# Substitutions in a minibinder against a glutamyl-tRNA amidotransferase

The target is a Burkholderiaceae glutamyl-tRNA amidotransferase, or possibly one domain of it.

Target sequence: MTTIQARVKRKQMRRDMQPQAHIHDSYRPRGRNAGASRCPDCGAIYDGGRWTWRVSAEQMHQLQCPACKRIHEQAPAGEITFDGDYLLDRKDEVLALLHHQADGESKEHPLERIMDIQQNPEHIVVQTTGPHLVRRLGAAMLHAHQGTLEISYRDNEGLLRAHWARSSVK

Starting minibinder, 86 residues: GIEELIEEMQESMARIFGAIQRGEEGSLDEAEELALRAAERLNRDYGMDVDPGNILIIIEGSESLTVRFKDDSTKEILAVTVEAEN

Here is the predicted structure of the unmutated complex.
């Protein structure tokens, strides 16, 4: 019996572009005839299929960028959890690392931002507007603090989940 | 056979694991690309029912890198691991 595979076509998005051919994503900018657009919330400029932080005094069409739309809708594209009693003595150092990495990612890729950070003494949850930032944060924690990192997808809506853990007993 | 695919994956995974350990940018993105390409080959060439949405990538510090392939009911189909040598 020949199996017909219904393959989910999830191309990993480039950090500063929207998927073009897969689905009509509600976060994808619509086609336009008038040149560049500016996000009214954050000021990022969409031009040539890409969002950037370029500076311009030019009047432009307004178009909410996908990152600001996700923030407004509380609809993260990624989530990474940091867990374990290792964090009790290192919380400030870890938070500084996460902010430093997120700032670096967002500077080059406007659609990759931290949306929210929730924390308890042994537990940090970070929600992001893009999946690449989740991987960058996970990699940075592995490099600086070792531990175990697990990355999974949970559904076809593109939410990337990761979980980092380390016990002080190690 | 599938053994050859597994060996190819382990070779690529070993290189990627080294890149992860060195902190190279994009190394986890590369691991995901490897896993997705491998899932496609498992389905195409061996008639497996890997669900790309249920792939799991696990890094244990400097000790190992594992990719787990599952079907749409989260049943494990295959797991491939590379380990650091001491």

The site centres on the edge of a target strand, T148 to Y153, and a neighbouring helix carrying H132, R135, A139 and L142. The starting binder lays its first strand along that edge, with backbone hydrogen bonds from I57, I59 and loop residue G61. Its second helix meets the target helix through L28, D29 and E32.

Structures and outcomes here are all computed: a prediction, not an assay, decides each comparison. Each mutant is made from the incumbent, the best design so far, and substitutions always refer to the binder.

## 1. L28Y, E32D

In the binder's second helix, L28 rests against target R135, A139 and I151, while E32 forms a salt bridge with R135 and touches Y153.

The mutant shows poorer predicted binding and is dropped. Both new residues keep these partners, and D32 adds a hydrogen bond to target Y153, but the binder shifts and its D29 stops packing against R135. A larger ring, a shorter acid, or both may unsettle the helix's fit.

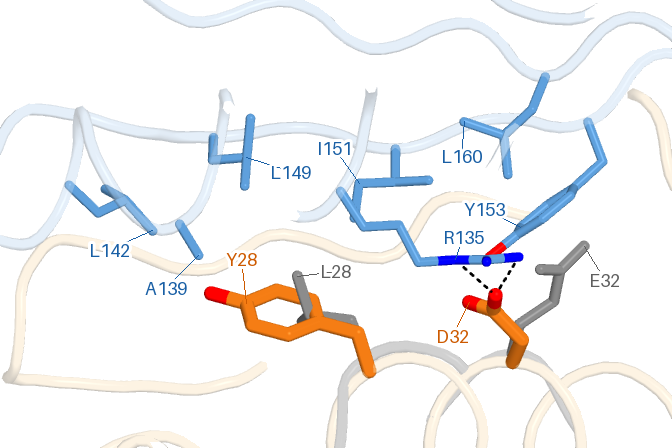
L28Y and E32D by target R135, A139, I151 and Y153, with the old binder laid onto the new pose; old side chains are gray, new ones orange and target residues blue. In every panel, a dashed line is a polar contact in that particular model; some don't hold up in repeat predictions, and the text doesn't count them.

## 2. E25P, I59V, E60K

Binder loop residue E25 pairs with target R15. On the binder strand, I59 touches target L142 and bonds to the L149 backbone, while E60 grazes G147 and T148.

The predicted consequence for complex formation is a gain, and this mutant becomes the incumbent. In a shifted pose, P25 has no steady contact, V59 keeps both interactions, and K60 stays peripheral. Proline may stiffen the loop, or valine may fit better, but the contacts single out no cause.

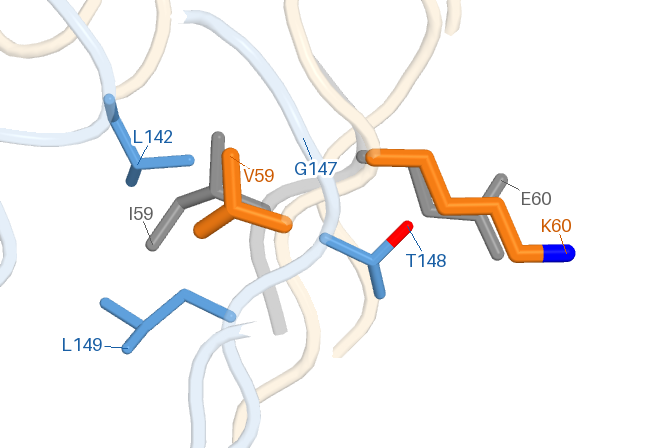
I59V and E60K beside target L142, G147, T148 and L149.

## 3. I58G, G61N

Binder strand residue I58 leans on target E150, and G61, in the following loop, bonds to the backbone of target G147.

The mutant is predicted to underperform the incumbent. N61 keeps the bond and reaches target Q146, but G58 hardly meets the target, and binder S62 loses its backbone hydrogen bond to Q146. Glycine probably loosens the strand, though the asparagine may also contribute.

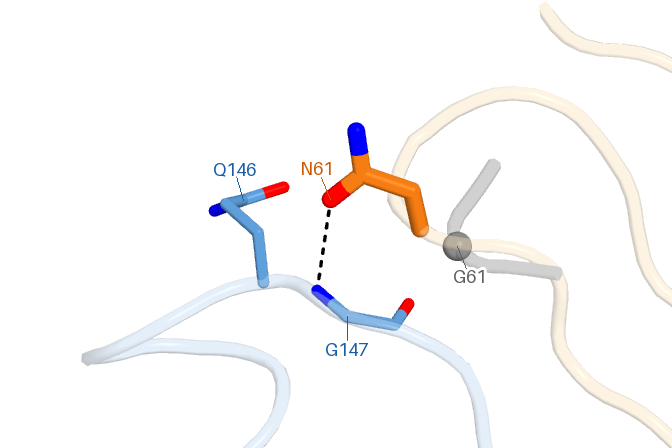
G61N beside target Q146 and G147.

## 4. I20M, E32D, I55H

I20, in the binder's first helix, skims target L142 and H143, and strand residue I55 skims target I151 to Y153. Binder E32 pairs with target R135 and lies against Y153.

Predicted affinity declines, so the incumbent stays. The pose shifts, M20 and H55 remain marginal, and D32 keeps the salt bridge but leaves Y153. Both mutants carrying E32D have lost ground, hinting that length matters here, although neither isolates it.

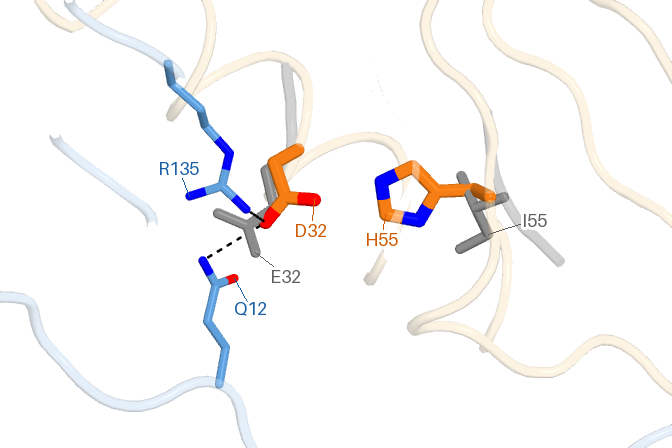
E32D and I55H with target Q12 and R135, the old binder laid onto the new pose.

## 5. L28F, E33Q

Binder L28 sits among target R135, A139 and I151. Further along the same helix, E33 forms a salt bridge with target R10.

Modelled binding is far weaker than the incumbent's. The binder adopts a different pose, with F28 also reaching target L149 and Q33 holding no steady contact. As with tyrosine, the ring may be too bulky for this spot, but the lost charge pair could matter too.

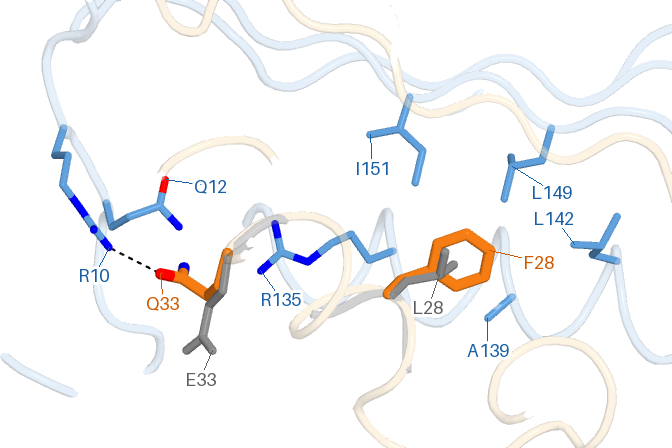
L28F and E33Q with target R10, R135, A139, L149 and I151, the old binder laid onto the new pose.

## 6. L28K, P52D, I55F

Binder L28 covers the patch of target R135, A139 and I151. Binder loop residue P52 and strand residue I55 only brush the region around target Y153.

This mutant shows much poorer predicted binding. It cannot be placed reliably on the target, so there are no new contacts to read. A plausible cost is a positive lysine on a largely nonpolar patch beside R135.

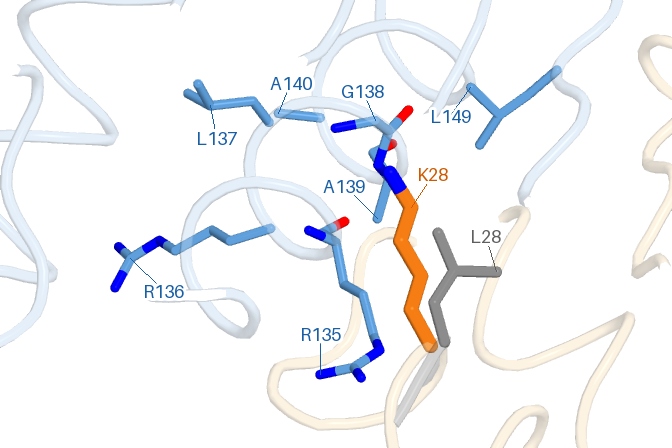
L28K laid onto the earlier design's pose, near target R135, R136, A139 and L149.

## 7. A31I, V59Y

A31, in the binder's second helix, has no steady target contact. Binder V59 touches target L142 and pairs with the L149 backbone.

The computed result for the complex is a large loss. Y59 retains both interactions and I31 gains none, but the pose shifts, separating binder Q21 from target H143 and binder D29 from target R15. Added bulk at either position may push the binder's helices out of place.

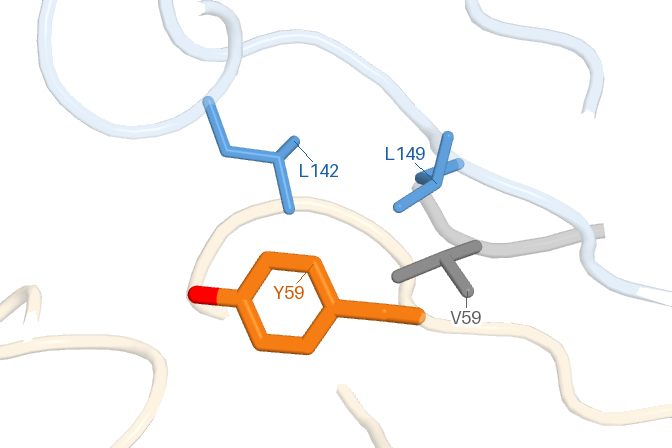
V59Y beside target L142 and L149.

## 8. L56H, V59M

On the binder strand, L56 lies against target S152, and V59 meets target L142 and L149.

In the prediction, the mutant falls far short of the incumbent. H56 adds hydrogen bonds to target E150 and S152, and M59 keeps valine's contacts in a shifted pose. The contacts do not explain the drop. New polar bonds may barely repay the cost of displacing water, and position 59 may prefer a compact, β-branched residue.

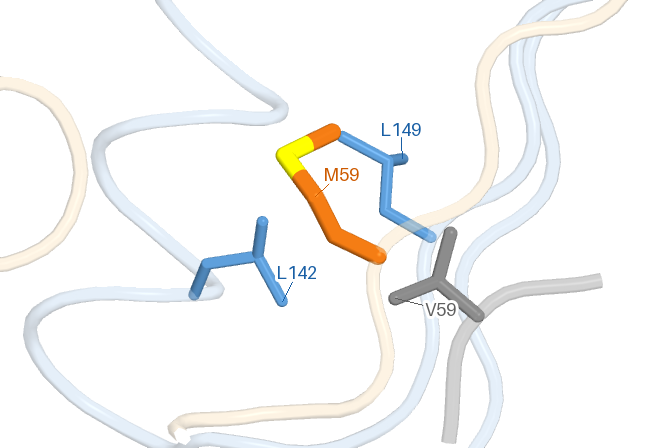
V59M beside target L142 and L149.

## 9. I58T, G61A

Binder strand residue I58 rests on target E150, while loop residue G61 offers only its backbone bond to target G147.

Predicted affinity improves, and both substitutions enter the incumbent. T58 still touches E150. A61 keeps the backbone bond and adds packing against target Q146, while binder S62 trades its backbone hydrogen bond with Q146 for another hydrogen bond to that residue. The alanine methyl may fill a small gap and steady the loop, and threonine preserves a strand-friendly shape beside a polar partner.

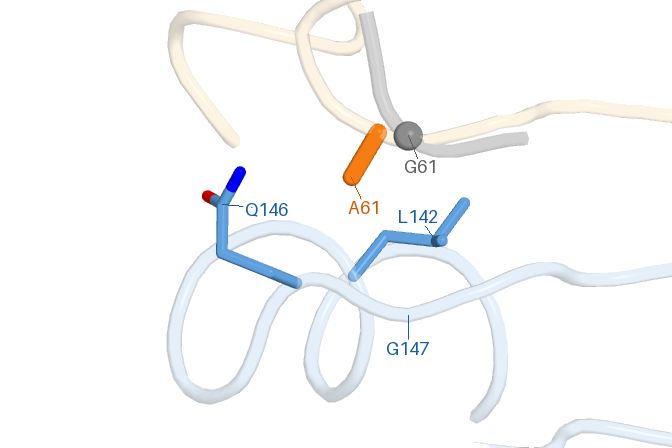
G61A with target L142, Q146 and G147.

## 10. G53A, I57K

Binder loop residue G53 grazes target Y153. Binder I57, within the paired strand, bonds to the backbone of target I151.

Binding is expected to be far weaker than the incumbent's, and no dependable pose emerges. Although I57 contacts the target through its backbone, its nonpolar side chain may hold the strand in place in a way lysine cannot. Lost flexibility at position 53 is another possibility.

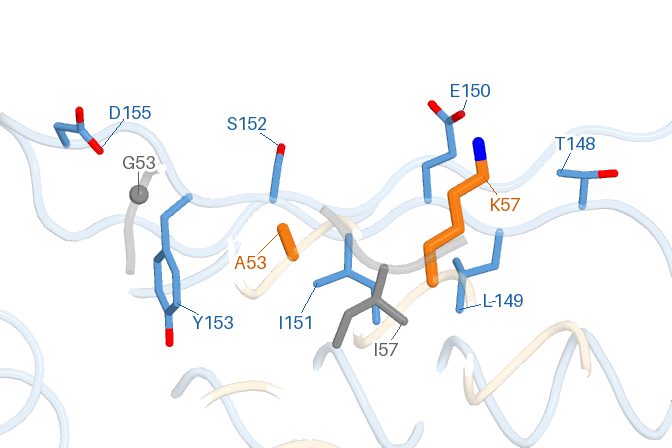
I57K and G53A laid onto the earlier design's pose, alongside target T148 to Y153.

## 11. Q21E, E32M, G53E

Q21, in the binder's first helix, makes a backbone hydrogen bond with target H143. Binder E32 pairs with target R135 and hydrogen-bonds to Y153, which binder G53 just brushes.

The mutant shows essentially unchanged predicted binding and is not kept. In a shifted pose, E21 retains its bond, E53 stays marginal, M32 lies against Y153, and binder K60 reaches target T148. New packing may offset the missing salt bridge.

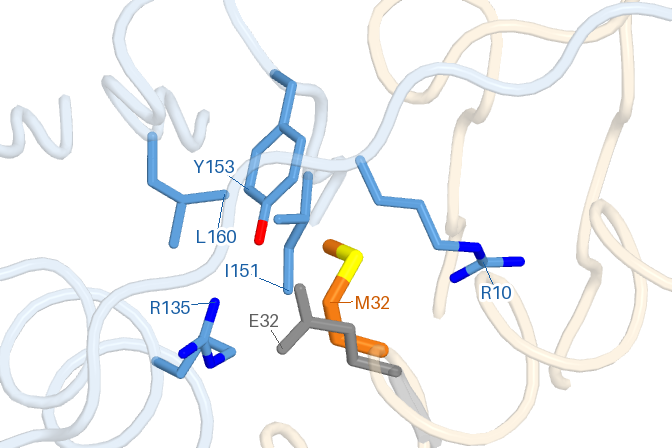
E32M among target R10, R135, I151, Y153 and L160.

## 12. P25E, T58S, A61G

Binder P25 now rests on target R136, T58 on target E150, and A61 on target Q146. The two loop substitutions restore starting residues.

Complex formation is predicted to suffer a large loss. E25 forms a salt bridge with R136 and S58 a hydrogen bond with E150, but G61 gives up the Q146 packing and the pose shifts. All three changes allow more backbone freedom, which may cost more than the polar contacts return.

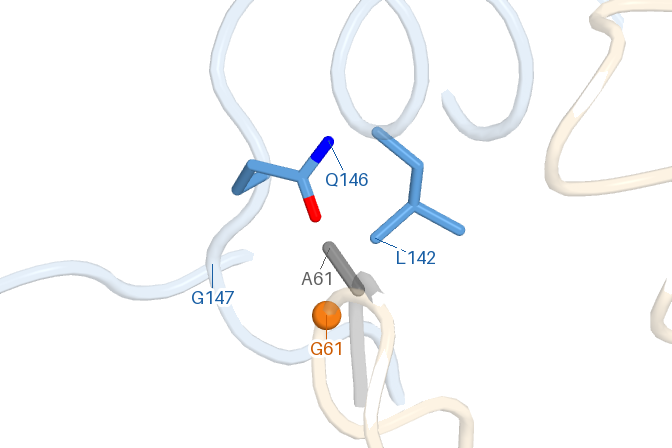
A61G with target L142, Q146 and G147.

## 13. E32M, L36F, D49N

In the binder's second helix, E32 engages target R135 and Y153, and L36 touches target R7. Binder loop residue D49 scarcely reaches target M1.

The mutant is predicted to perform like the incumbent, which stays. M32 again settles against Y153, F36 meets target R15, and N49 has no steady partner. The pose shifts and binder D29 loses its pairing with R15. A long side chain at position 32 again seems serviceable without a charge.

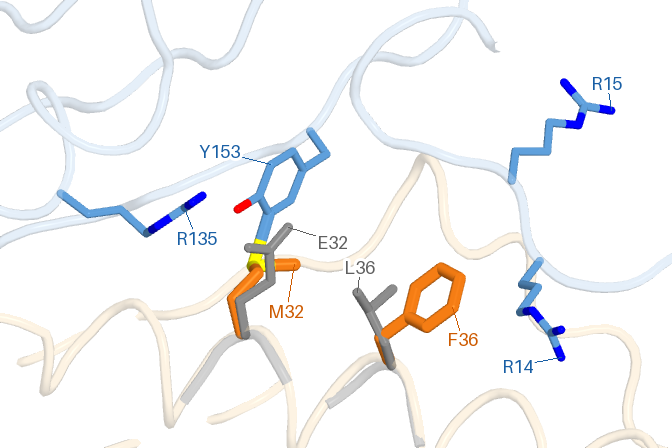
E32M and L36F with target R14, R15, R135 and Y153, the old binder laid onto the new pose.

## 14. N43F, I57H

N43, in the binder's second helix, touches target M1 and hydrogen-bonds to T3. Binder I57 pairs with the backbone of target I151.

Computed affinity falls far below the incumbent's. The binder takes a different pose in which neither new residue holds a steady contact. Together with I57K, this suggests that strand pairing depends on an aliphatic residue at 57, though N43F removes contacts of its own.

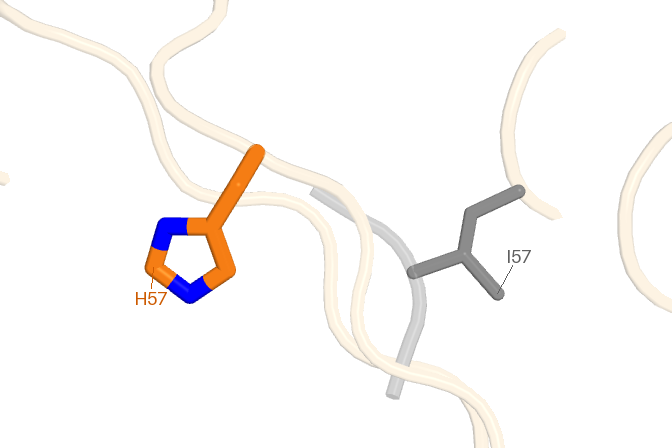
I57H with the old binder laid onto the new pose, and no target residue close enough to be drawn.

## 15. M48F, A61I

Both positions lie in binder loops. M48 skims target M1, while A61 touches target Q146 and bonds to the G147 backbone.

Modelled binding is much weaker than the incumbent's. F48 finds no steady contact. I61 reaches target L142 as well as Q146 but loses the G147 bond, and the shifted binder also loses the bond from its Q21 to target H143. Isoleucine may wedge the two backbones apart.

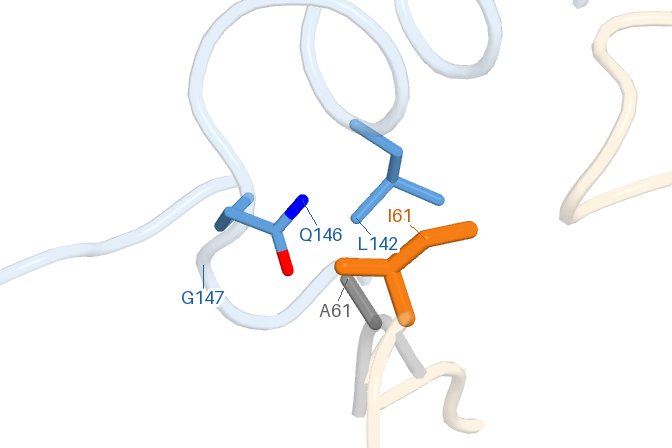
A61I with target L142, Q146 and G147, the old binder laid onto the new pose.

## 16. G53N, T58S

Binder loop residue G53 lies at the fringe of target Y153, and strand residue T58 rests on target E150.

The mutant shows about the same predicted binding, so the incumbent stands. N53 stays peripheral, S58 only grazes E150, and a shift brings binder K60 against target T148. Tolerance of T58S here points toward P25E, A61G or both as the main cost in mutant 12.

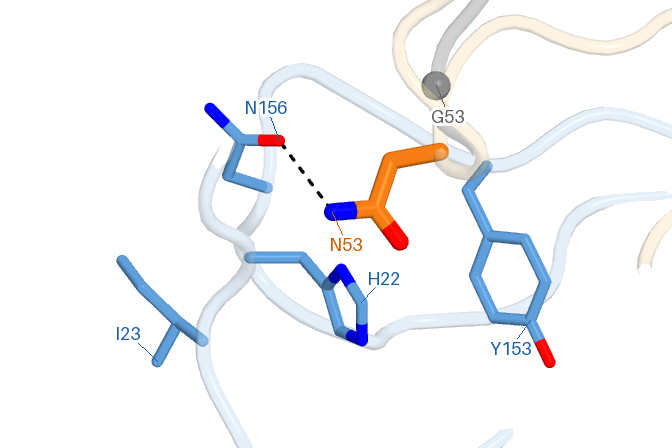
G53N near target H22, I23, Y153 and N156, the old binder laid onto the new pose.

## 17. E33D, E40D

Both acids belong to the binder's second helix. E33 now has no steady contact, whereas E40 lies along target R7 and forms a salt bridge with it.

The prediction finds no real difference in complex formation, and neither substitution is kept. The pose shifts and neither aspartate holds on to the target, so the salt bridge to R7 appears dispensable.

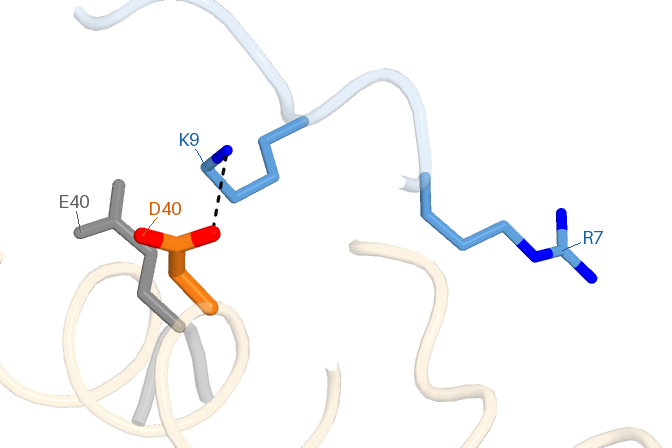
E40D near target R7 and K9.

## 18. S27F, E32G, D51P

In the binder's second helix, S27 brushes target A139, and E32 engages target R135 and Y153. Binder loop residue D51 touches target T3.

The mutant is predicted to underperform the incumbent. F27 rests on A139 and binder I55 gains a backbone bond to Y153, but G32 and P51 lose their contacts. In the shifted pose, binder Q21 loses its bond to target H143, and binder D29 its links to target R15 and H132. Glycine may weaken the helix as well as emptying the position, though its effect is not isolated.

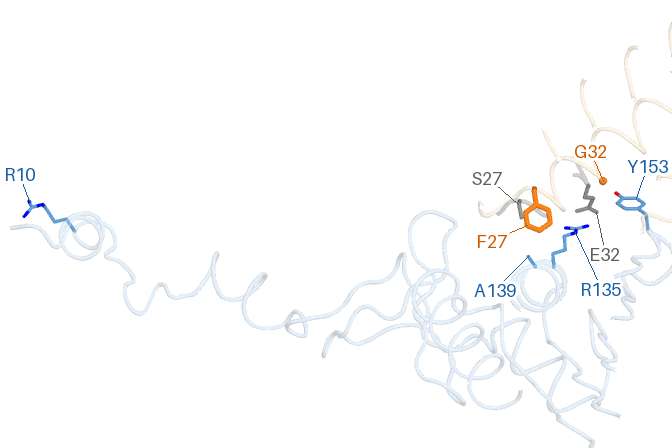
E32G and S27F with target R10, R135, A139 and Y153.

## What the predictions favor

Mutant 9 is the best design overall. It carries E25P, I58T, I59V, E60K and G61A, and is predicted to bind far better than the start, with a confidently modelled interface.

Final sequence: GIEELIEEMQESMARIFGAIQRGEPGSLDEAEELALRAAERLNRDYGMDVDPGNILITVKASESLTVRFKDDSTKEILAVTVEAEN

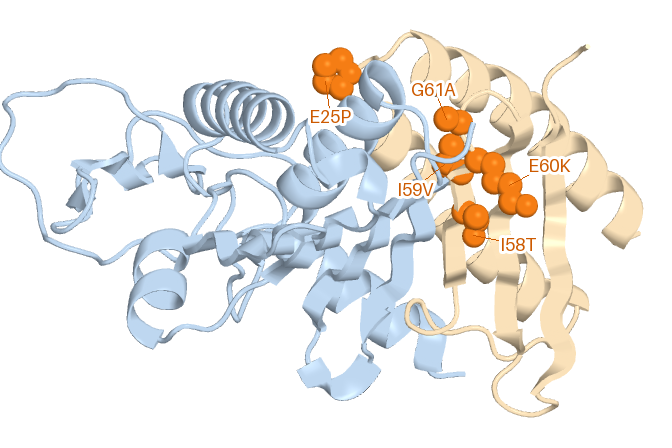
The whole final complex, with the target pale blue, the binder pale orange, and side chains that differ from the start as orange spheres.

Every mutant combines substitutions, so preferences at single positions remain inferences. The predictions favor intact backbone pairing from binder positions 57, 59 and 61 to target I151, L149 and G147. That goes with isoleucine at 57, a compact β-branched residue such as valine at 59, and alanine at 61 against target Q146. Threonine suits binder position 58, and serine appears tolerated.

Against the target helix, they favor binder L28 on the patch of R135, A139 and I151, with binder P25 in the preceding loop. Binder D29 engages target R15, H132 and R135, but is never varied. Binder position 32 does best with a side chain long enough to lie against target Y153, either glutamate or methionine. Binder positions 40 and 53 look more forgiving.

The predictions argue against aromatic or positive residues at binder position 28, lysine or histidine at 57, long or bulky residues at 59 and 61, aspartate or glycine at 32, and glycine at 58. Extra contacts are a poor guide on their own: the favored side chains are those that appear to fit without disturbing the strand pairing or the helix beside it.